Antibody side chains against an NTR domain

A phenylalanine on a helix, with two leucines close by, is the landmark of this site on the NTR domain of human WAP, Kazal, immunoglobulin, Kunitz and NTR domain-containing protein 2. Our binder is an antibody Fv. Every structure here is a computed model, and every binding outcome a prediction rather than a measurement.

Target: CRACKPRQKLVTSFCRSDFVILGRVSELTEEPDSGRALVTVDEVLKDEKMGLKFLGQEPLEVTLLHVDWACPCPNVTVSEMPLIIMGEVDGGMAMLRPDSFVGASSARRVRKLREVMHKKTC

Starting Fv: VH: QVQLQESGAGLVKPSETLSLTCGVAGGSIILARWSWIRQPPGKGLEWIGEIVVGINTNYNPSLKSRVTISVDTSKSQFSLKLSSVTAADTAVYYCARTGAPFRPSLGMDYWGQGTLVTVSS VL: DIQMTQSPSILSASVGDRVTITCRASQSVIKILAWYQQKPGKAPTLVIYDRRKLHSGVPSRFSGTESGTEFTLTISSLQPDDFATYYCQQSQRGPITFGQGTKLEIK

A model of the two together, with the target as the first chain:
């Protein structure tokens, strides 16, 4: 199984995505060529289309498109590990493609994204 | 536990506007999708439209030119207006909630009891 | 718009029977589909959501399955409380649409 390749680097992915969250995957349902995840959202870093300020304590449902479960990309598992999740909105649904950015929520990555947010350098 | 209750006039004259309000108790109006559904006597269910507070409204295309759904968050209410009614608009009108706006796989988990609106001269 | 066609329109059955009700979508969807039960004079109540998941408090004799554009509600051993009209509903694309209903009545 080859490692997943994000389509773009951290900042480029942030600027192209419709939403960016810090969260943890609490549930994962596999389908033949797709999947669904429930994400416990710890923080919303970007939201252009969804109204995530109204999320409250409810999990966010995310659809995983075009997933090969023999070698899933993005590689999403149920875990308490905090992740940066960047995705797109289509028809009111939060979606991840195989090249969507999903990665560990390190202090360095989060600080970089907050700088981009503050400076509005997209 | 969320409770929904429809209210409004039960008799409406043709060409006038049908107006209903759904009161929401036991939950926040900003945490769900809110729908209006109708059922003509002896017939099936027809979705009229929905509102997701702060995001959008969506209407059944067959009714879109005559429908307005709105929300009053201070009163915890959402409302339906259907203009230019005819006898074909006689139905039981229900309001309903889908549990969370960000979980589209959920169904309509709470319904009002329904209110009959008759369009007659 | 996605049309949902239910069959049969009327189903006669006895307590203890295994019954199935079918709902077919006019085109392929991402499979956001629900089933509702409605008794005379009452509002519909949610039975199944997301094709296969039981709503809280629904007895385990109810189940949902799917294959392609066809969705099935099954009651494994019919109880007196189950005689009602059943509706399927999709909410994936375009306006939310319901099937025309299946009346399940005592034989």
């Amino acid at each position: 199984c080859r490692a997943c390749k994000p389509r773009q680097k951290l900042v480029t992915s942030f600027c192209r995505s419709d939403f960016v969250i810090l969260g943890r995957v609490s549930e994962l349902t596999e389908e033949p060529d797709s999947g669904r995840a429930l994400v416990t959202v710890d923080e919303v870093l970007k939201d252009e289309k969804m109204g995530l300020k109204f999320l409250g304590q409810e999990p966010l449902e995310v659809t995983l498109l075009h997933v090969d479960w023999a070698c899933p990309c993005p590689n999403v598992t149920v875990s308490e590990m905090p992740l940066i999740i960047m995705g797109e909105v289509d028809g009111g649904m939060a979606m991840l493609r195989p090249d969507s950015f999903v990665g560990a929520s390190s202090a360095r990555r989060v600080r970089k994204l907050r700088e981009v947010m503050h400076k509005k350098t997209c | 536990q969320v409770q929904l209750q429809e209210s409004g006039a039960g008799l409406v004259k043709p060409s006038e506007t049908l107006s209903l309000t759904c009161g929401v108790a036991g939950g926040s109006i900003i945490l769900a999708r809110w729908s209006w559904i109708r059922q003509p006597p002896g017939k099936g269910l027809e979705w009229i439209g929905e509102i997701v507070v702060g995001i959008n409204t969506n209407y059944n295309p067959s009714l879109k030119s005559r429908v307005t759904i709105s929300v009053d968050t201070s009163k915890s209410q959402f409302s339906l207006k259907l203009s230019s009614v005819t006898a074909a608009d006689t139905a039981v009108y229900y309001c309903a909630r889908t549990g969370a706006p960000f979980r589209p796989s959920l169904g309509m988990d709470y319904w009002g009891q329904g209110t009959l609106v008759t369009v007659s001269s | 718009d996605i049309q949902m066609t239910q069959s049969p329109s009327i189903l006669s059955a006895s307590v203890g029977d295994r019954v199935t009700i079918t709902c077919r979508a006019s085109q392929s969807v991402i499979k956001i589909l629900a089933w509702y039960q409605q008794k005379p004079g009452k509002a519909p109540t949610l039975v199944i959501y997301d094709r296969r998941k039981l709503h809280s408090g629904v007895p385990s004799r109810f189940s949902g399955t799917e294959s392609g554009t066809e969705f099935t509600l099954t009651i494994s051993s019919l109880q007196p409380d189950d005689f009602a009209t059943y509706y399927c509903q999709q909410s994936q694309r375009g306006p939310i649409t319901f099937g025309q209903g299946t009346k399940l009545e005592i034989k």

Numbering is sequential along each chain. Each mutant is built on and compared with the current lead, initially the starting Fv.

We begin with heavy-chain I55L, F102L and S105K. I55 touches target M50 and G51, F102 nestles among target M50, G51, L52, F54, L55 and L60, and S105 hydrogen-bonds to target E61. With these substitutions, the Fv is predicted to bind far less strongly. No reliable pose emerges, so contacts cannot apportion the blame.

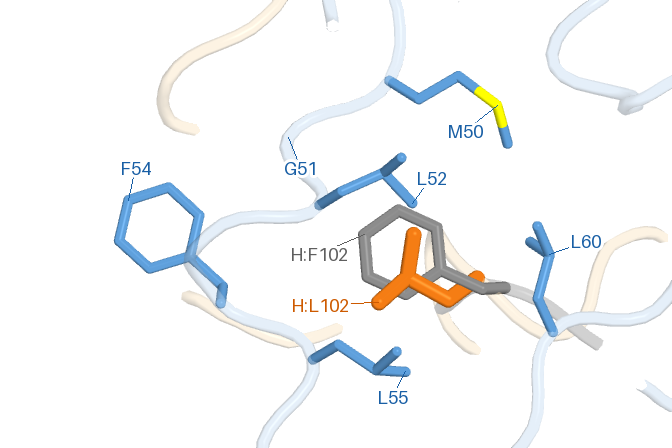
Heavy-chain F102L (old side chain gray, new orange) with target M50, G51, L52, F54, L55 and L60 (blue). Only one of the repeated predictions is pictured each time, with dashes for its possible hydrogen bonds; the text goes by what most predictions agree on, which may be fewer bonds.

Next come heavy-chain W34D and A100G with light-chain I32F. W34 has no stable target contact, A100 grazes target E58, and I32 rests on target M93. The predicted outcome is no real change in binding. F32 keeps that contact and adds target R36, without net benefit.

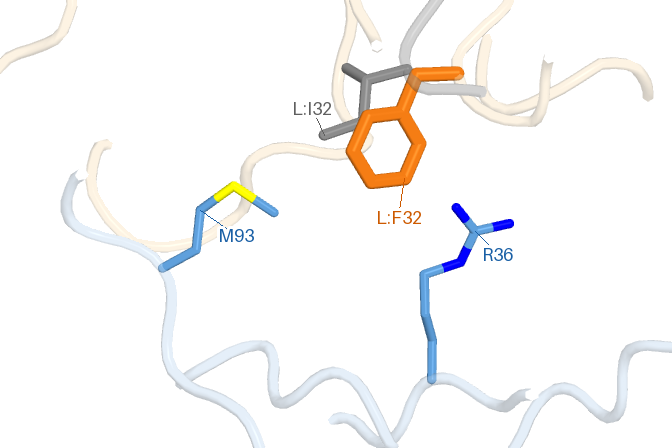
Light-chain I32F with target R36 and M93.

Heavy-chain I30W enlarges a CDR-H1 residue lying against target F54. Set against the current lead, its modelled binding is indistinguishable. Tryptophan meets the same partner, suggesting that extra bulk is tolerated but unrewarded.

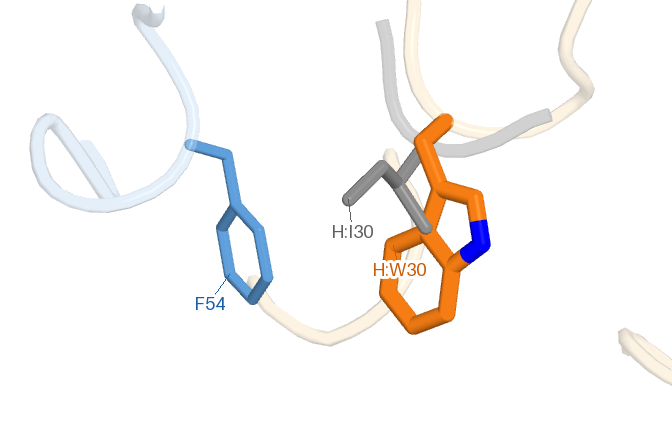
Heavy-chain I30W with target F54.

Now take heavy-chain N56Y with light-chain I30L and K31F. Only K31 reaches the target, brushing its R36. The bottom line is improved predicted binding, and this mutant becomes the current lead. F31 lies against target S34, T63 and L65, and its backbone hydrogen-bonds to target R36. An aromatic ring plausibly suits this surface better than a positive lysine beside arginine, though the substitutions are not separated.

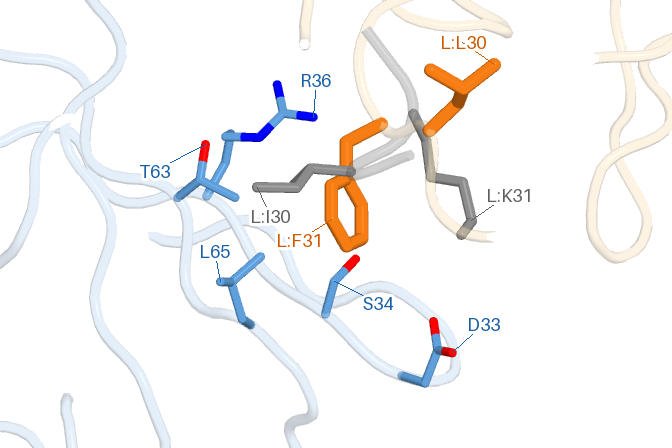
Light-chain K31F and I30L with target S34, R36, T63 and L65, the old binder overlaid on the new pose.

Light-chain I32Q puts a polar side chain where isoleucine touches target M93. On its own, it appears binding-neutral in the model. Glutamine keeps the contact, so a strictly hydrophobic residue seems unnecessary.

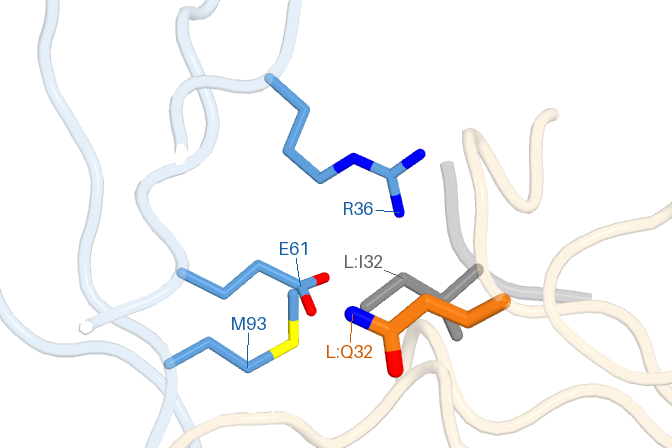
Light-chain I32Q with target R36, E61 and M93.

Consider heavy-chain F102S with light-chain F31H and D50Q. F102 occupies the target's hydrophobic patch, F31 covers target S34, T63 and L65, and D50 forms a salt bridge with target R36. So edited, the Fv is expected to bind far more weakly. There is no dependable pose to inspect, but losing nonpolar surface and a charge pair could both be costly.

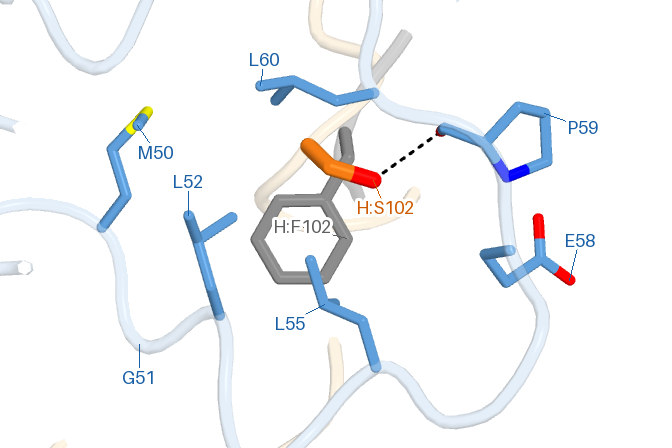
Heavy-chain F102S with target M50, G51, L52, L55 and L60.

Heavy-chain R103Y replaces a CDR-H3 arginine lying along target L38 and E61. The computed outcome is a loss of binding. Tyrosine keeps both partners and adds target P59, but the pose shifts and light-chain F31 loses its hydrogen bond. Accommodating this ring may disturb the fit elsewhere.

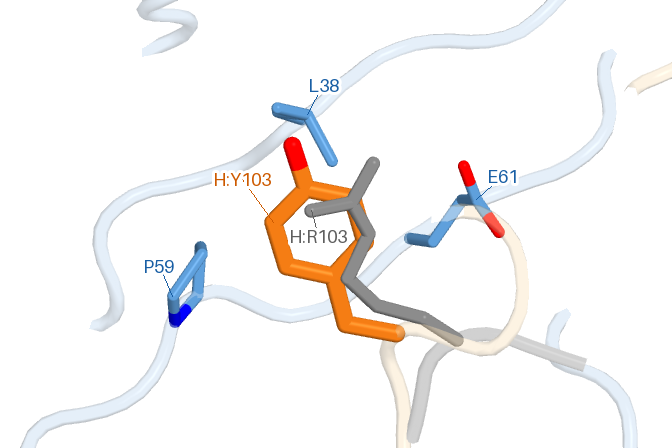
Heavy-chain R103Y with target L38, P59 and E61.

Another mutant combines heavy-chain G54W and P104K with light-chain R51K. G54 skims target F54, P104 contacts target E61 and M93, and R51 pairs with target E31. Against the current lead, predicted binding is inferior. W54 rests on target F54, K104 gains hydrogen bonds and K51 keeps its pairing. However, light-chain R52 and R93 lose salt bridges to target E31 and D90, which may outweigh the gains.

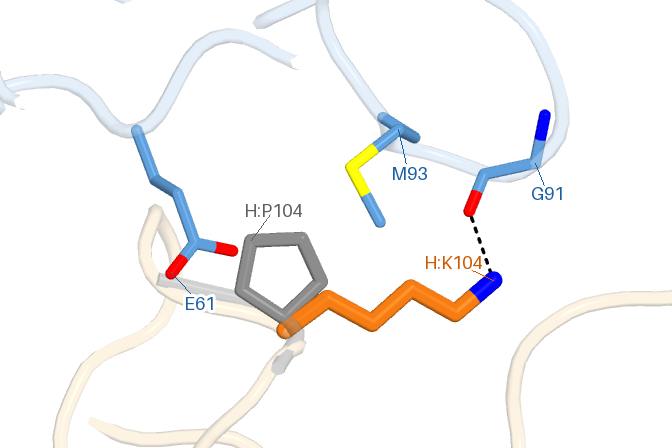
Heavy-chain P104K with target E61, G91 and M93.

Turn to heavy-chain V53L and R103A with light-chain Q92L. V53 grazes target F54, R103 contacts target L38 and E61, and Q92 brushes target D90, M93 and M95. The upshot is poorer predicted binding. The leucines reach target G51 and M93, but the pose moves and heavy-chain F102 loses its backbone hydrogen bond to target E61. Alanine, now scarcely in contact, may leave CDR-H3 undersupported.

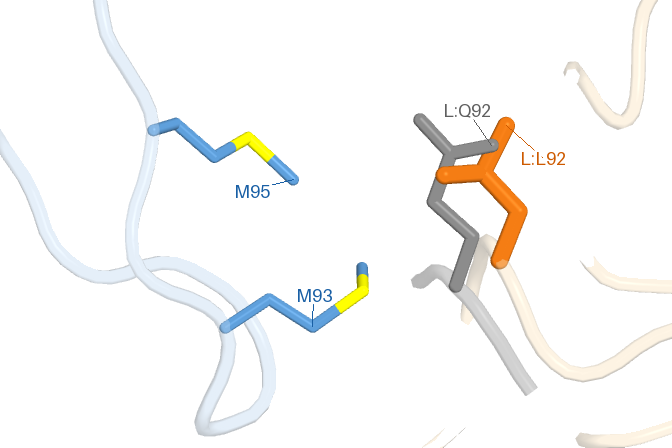
Light-chain Q92L with target M93 and M95.

Heavy-chain G54M and R103H now accompany light-chain F31W. G54 skims target F54, R103 contacts target L38 and E61, and F31 covers target S34, T63 and L65. Taken together, they appear to favor modelled binding slightly, giving a new current lead. H103 hydrogen-bonds to target E58 and the P59 backbone, W31 spreads over target E31, G35, R36 and T63, and M54 finds no stable partner. Heavy-chain S105 loses its bonds to target E61, and light-chain R52 its salt bridge, perhaps limiting the gain.

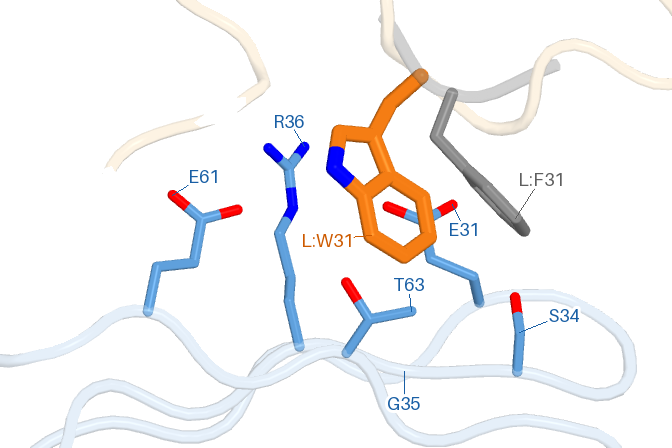
Light-chain F31W with target E31, G35, R36 and T63, the old binder overlaid on the new pose.

Next are heavy-chain I30W and F102L with light-chain R51H. I30 grazes target F54, F102 fills the hydrophobic patch, and R51 pairs with target E31. With these changes, the Fv is predicted to bind far less strongly. No credible pose results. Suspicion falls on F102L, since both earlier mutants without a pose also lack this aromatic ring.

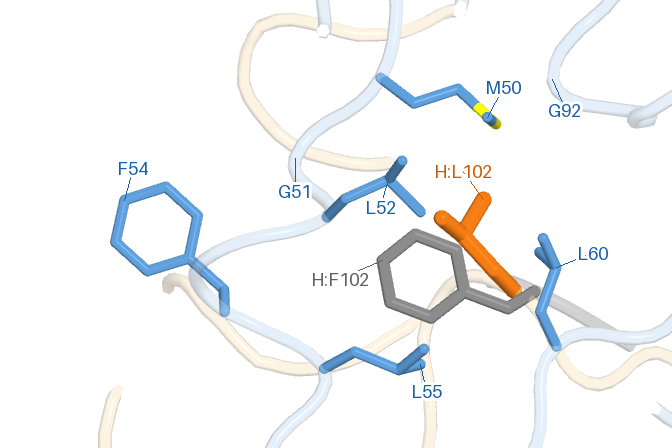
Heavy-chain F102L with target M50, L52, F54, L55, L60 and G92.

Heavy-chain L31M alters a CDR-H1 contact with target F54. The computed result is essentially unchanged binding. Methionine keeps the contact, and either nonpolar side chain seems adequate.

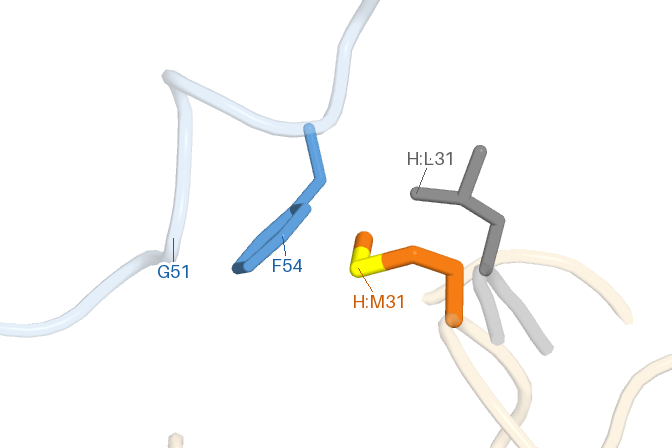
Heavy-chain L31M with target G51 and F54.

Now combine heavy-chain F102Y and H103R with light-chain W31F. F102 sits in the hydrophobic patch, H103 bonds to target E58 and P59, and W31 covers the strands around target R36. Compared with the current lead, predicted binding is about equal. Y102 stays in the patch and hydrogen-bonds to the backbone of target M50 and G51. R103 trades histidine's bonds for contact with target L38, while F31 covers much the same surface as tryptophan. Gains and losses may cancel.

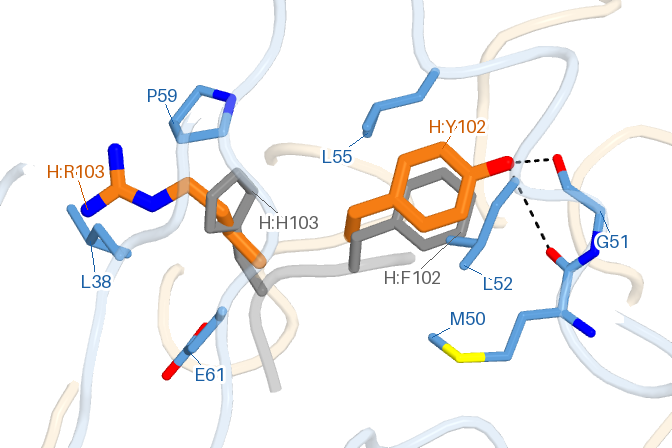
Heavy-chain F102Y and H103R with target L38, M50, G51, P59 and E61.

Take heavy-chain L31Y with light-chain L30S and Q92R. L31 rests on target F54, L30 brushes target S34 and T63, and Q92 grazes target M93. The bottom line is poorer modelled binding. Y31 adds target G56, but S30 has no stable contact and R92 remains marginal. Heavy-chain F102 and P104 and light-chain W31 all lose some packing, suggesting that peripheral changes disturb the center.

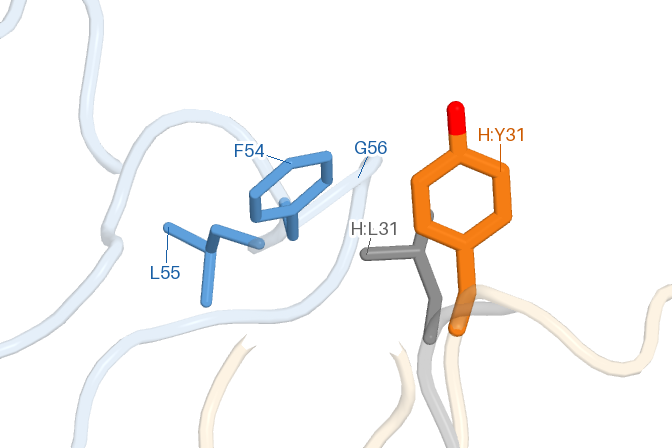
Heavy-chain L31Y with target F54, L55 and G56, the old binder overlaid on the new pose.

Heavy-chain I55G and P104L come with light-chain W31F. I55 touches target M50, G51 and F54, P104 meets target E61 and M93, and W31 lies over target R36 and its neighbors. Together they appear to disfavor predicted binding. L104 and F31 remain engaged, whereas G55 loses contact, making the missing isoleucine a plausible contributor.

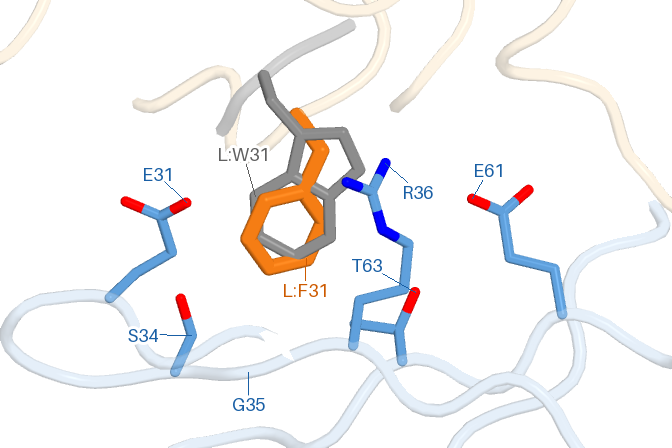
Light-chain W31F with target E31, S34, G35, R36 and T63.

Heavy-chain A100S adds a hydroxyl where alanine just reaches target E58. So edited, the Fv is predicted to bind more strongly, and it becomes the current lead. S100 hydrogen-bonds to that glutamate, and heavy-chain H103 now packs against it too. A small donor beside a carboxylate likely explains the gain.

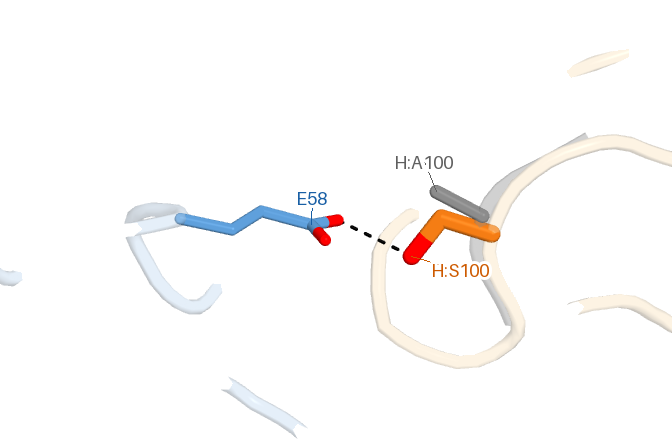
Heavy-chain A100S with target E58.

Heavy-chain H103R replaces the histidine bonded to target E58 and the P59 backbone. The predicted outcome is a loss of binding. Arginine contacts target L38 instead, and heavy-chain S100 loses its hydrogen bond, although heavy-chain S105 regains target E61. Histidine and S100 seem to cooperate, which may help explain why arginine is tolerated in the earlier mutant lacking that serine.

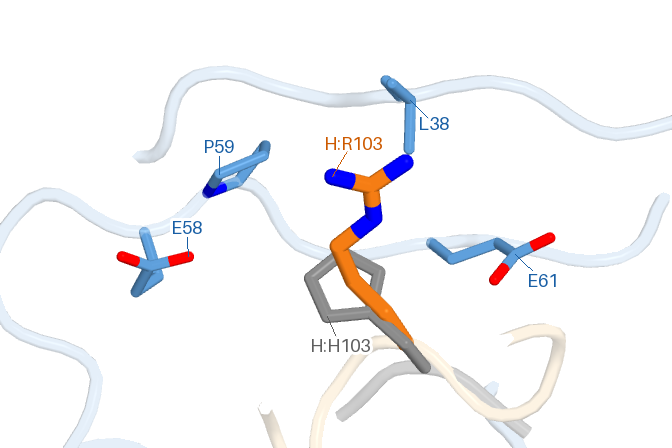
Heavy-chain H103R with target L38, E58, P59 and E61.

Heavy-chain I55G removes the CDR-H2 side chain touching target M50, G51 and F54. On its own, it appears to disfavor modelled binding slightly. Glycine only skims the target loop, while heavy-chain M54 picks up target K53, perhaps softening the loss.

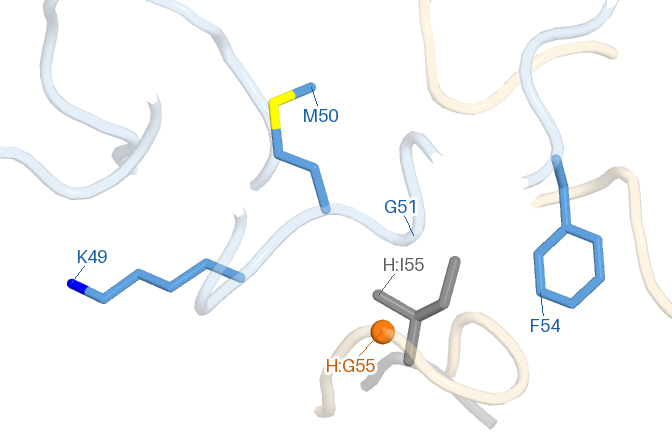
Heavy-chain I55G with target K49, M50, G51 and F54.

The best design is therefore the A100S mutant, carrying heavy-chain G54M, N56Y, A100S and R103H and light-chain I30L and K31W relative to the start. Its predicted binding is far better than the starting Fv's, with moderate confidence in the modelled interface.

Final Fv: VH: QVQLQESGAGLVKPSETLSLTCGVAGGSIILARWSWIRQPPGKGLEWIGEIVVMIYTNYNPSLKSRVTISVDTSKSQFSLKLSSVTAADTAVYYCARTGSPFHPSLGMDYWGQGTLVTVSS VL: DIQMTQSPSILSASVGDRVTITCRASQSVLWILAWYQQKPGKAPTLVIYDRRKLHSGVPSRFSGTESGTEFTLTISSLQPDDFATYYCQQSQRGPITFGQGTKLEIK

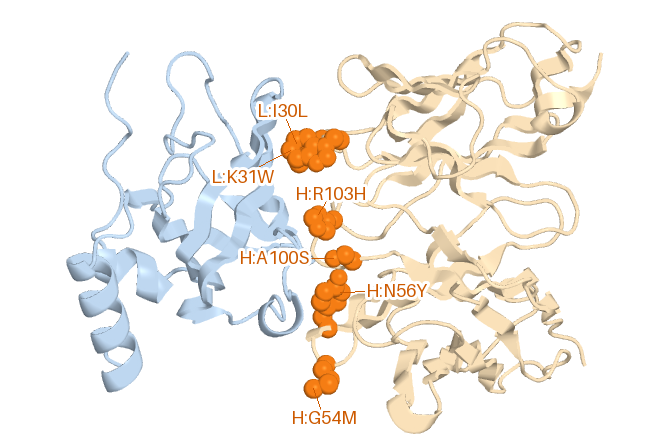
The final complex, target pale blue and binder pale orange, with side chains that differ from the start as orange spheres.

What does this target want? The predictions favor an aromatic ring at heavy-chain 102, in the hydrophobic patch around target F54. Phenylalanine serves and tyrosine seems tolerated, although this position is never varied alone. Nonpolar residues at heavy-chain 30, 31 and 55 line the rim, where added bulk shows no benefit. Target E58 is best met by serine at heavy-chain 100 with histidine at 103, both supported by single substitutions. The favored designs also lay an aromatic light-chain 31 across the strands, keep heavy-chain P104 against target E61 and M93, and pair light-chain D50 and R51 with target R36 and E31.

The predictions argue against leucine or serine at heavy-chain 102, tyrosine or possibly alanine at 103, arginine there once S100 is present, and, mildly, glycine at 55. They also discourage gaining a local contact at the cost of established packing or salt bridges elsewhere.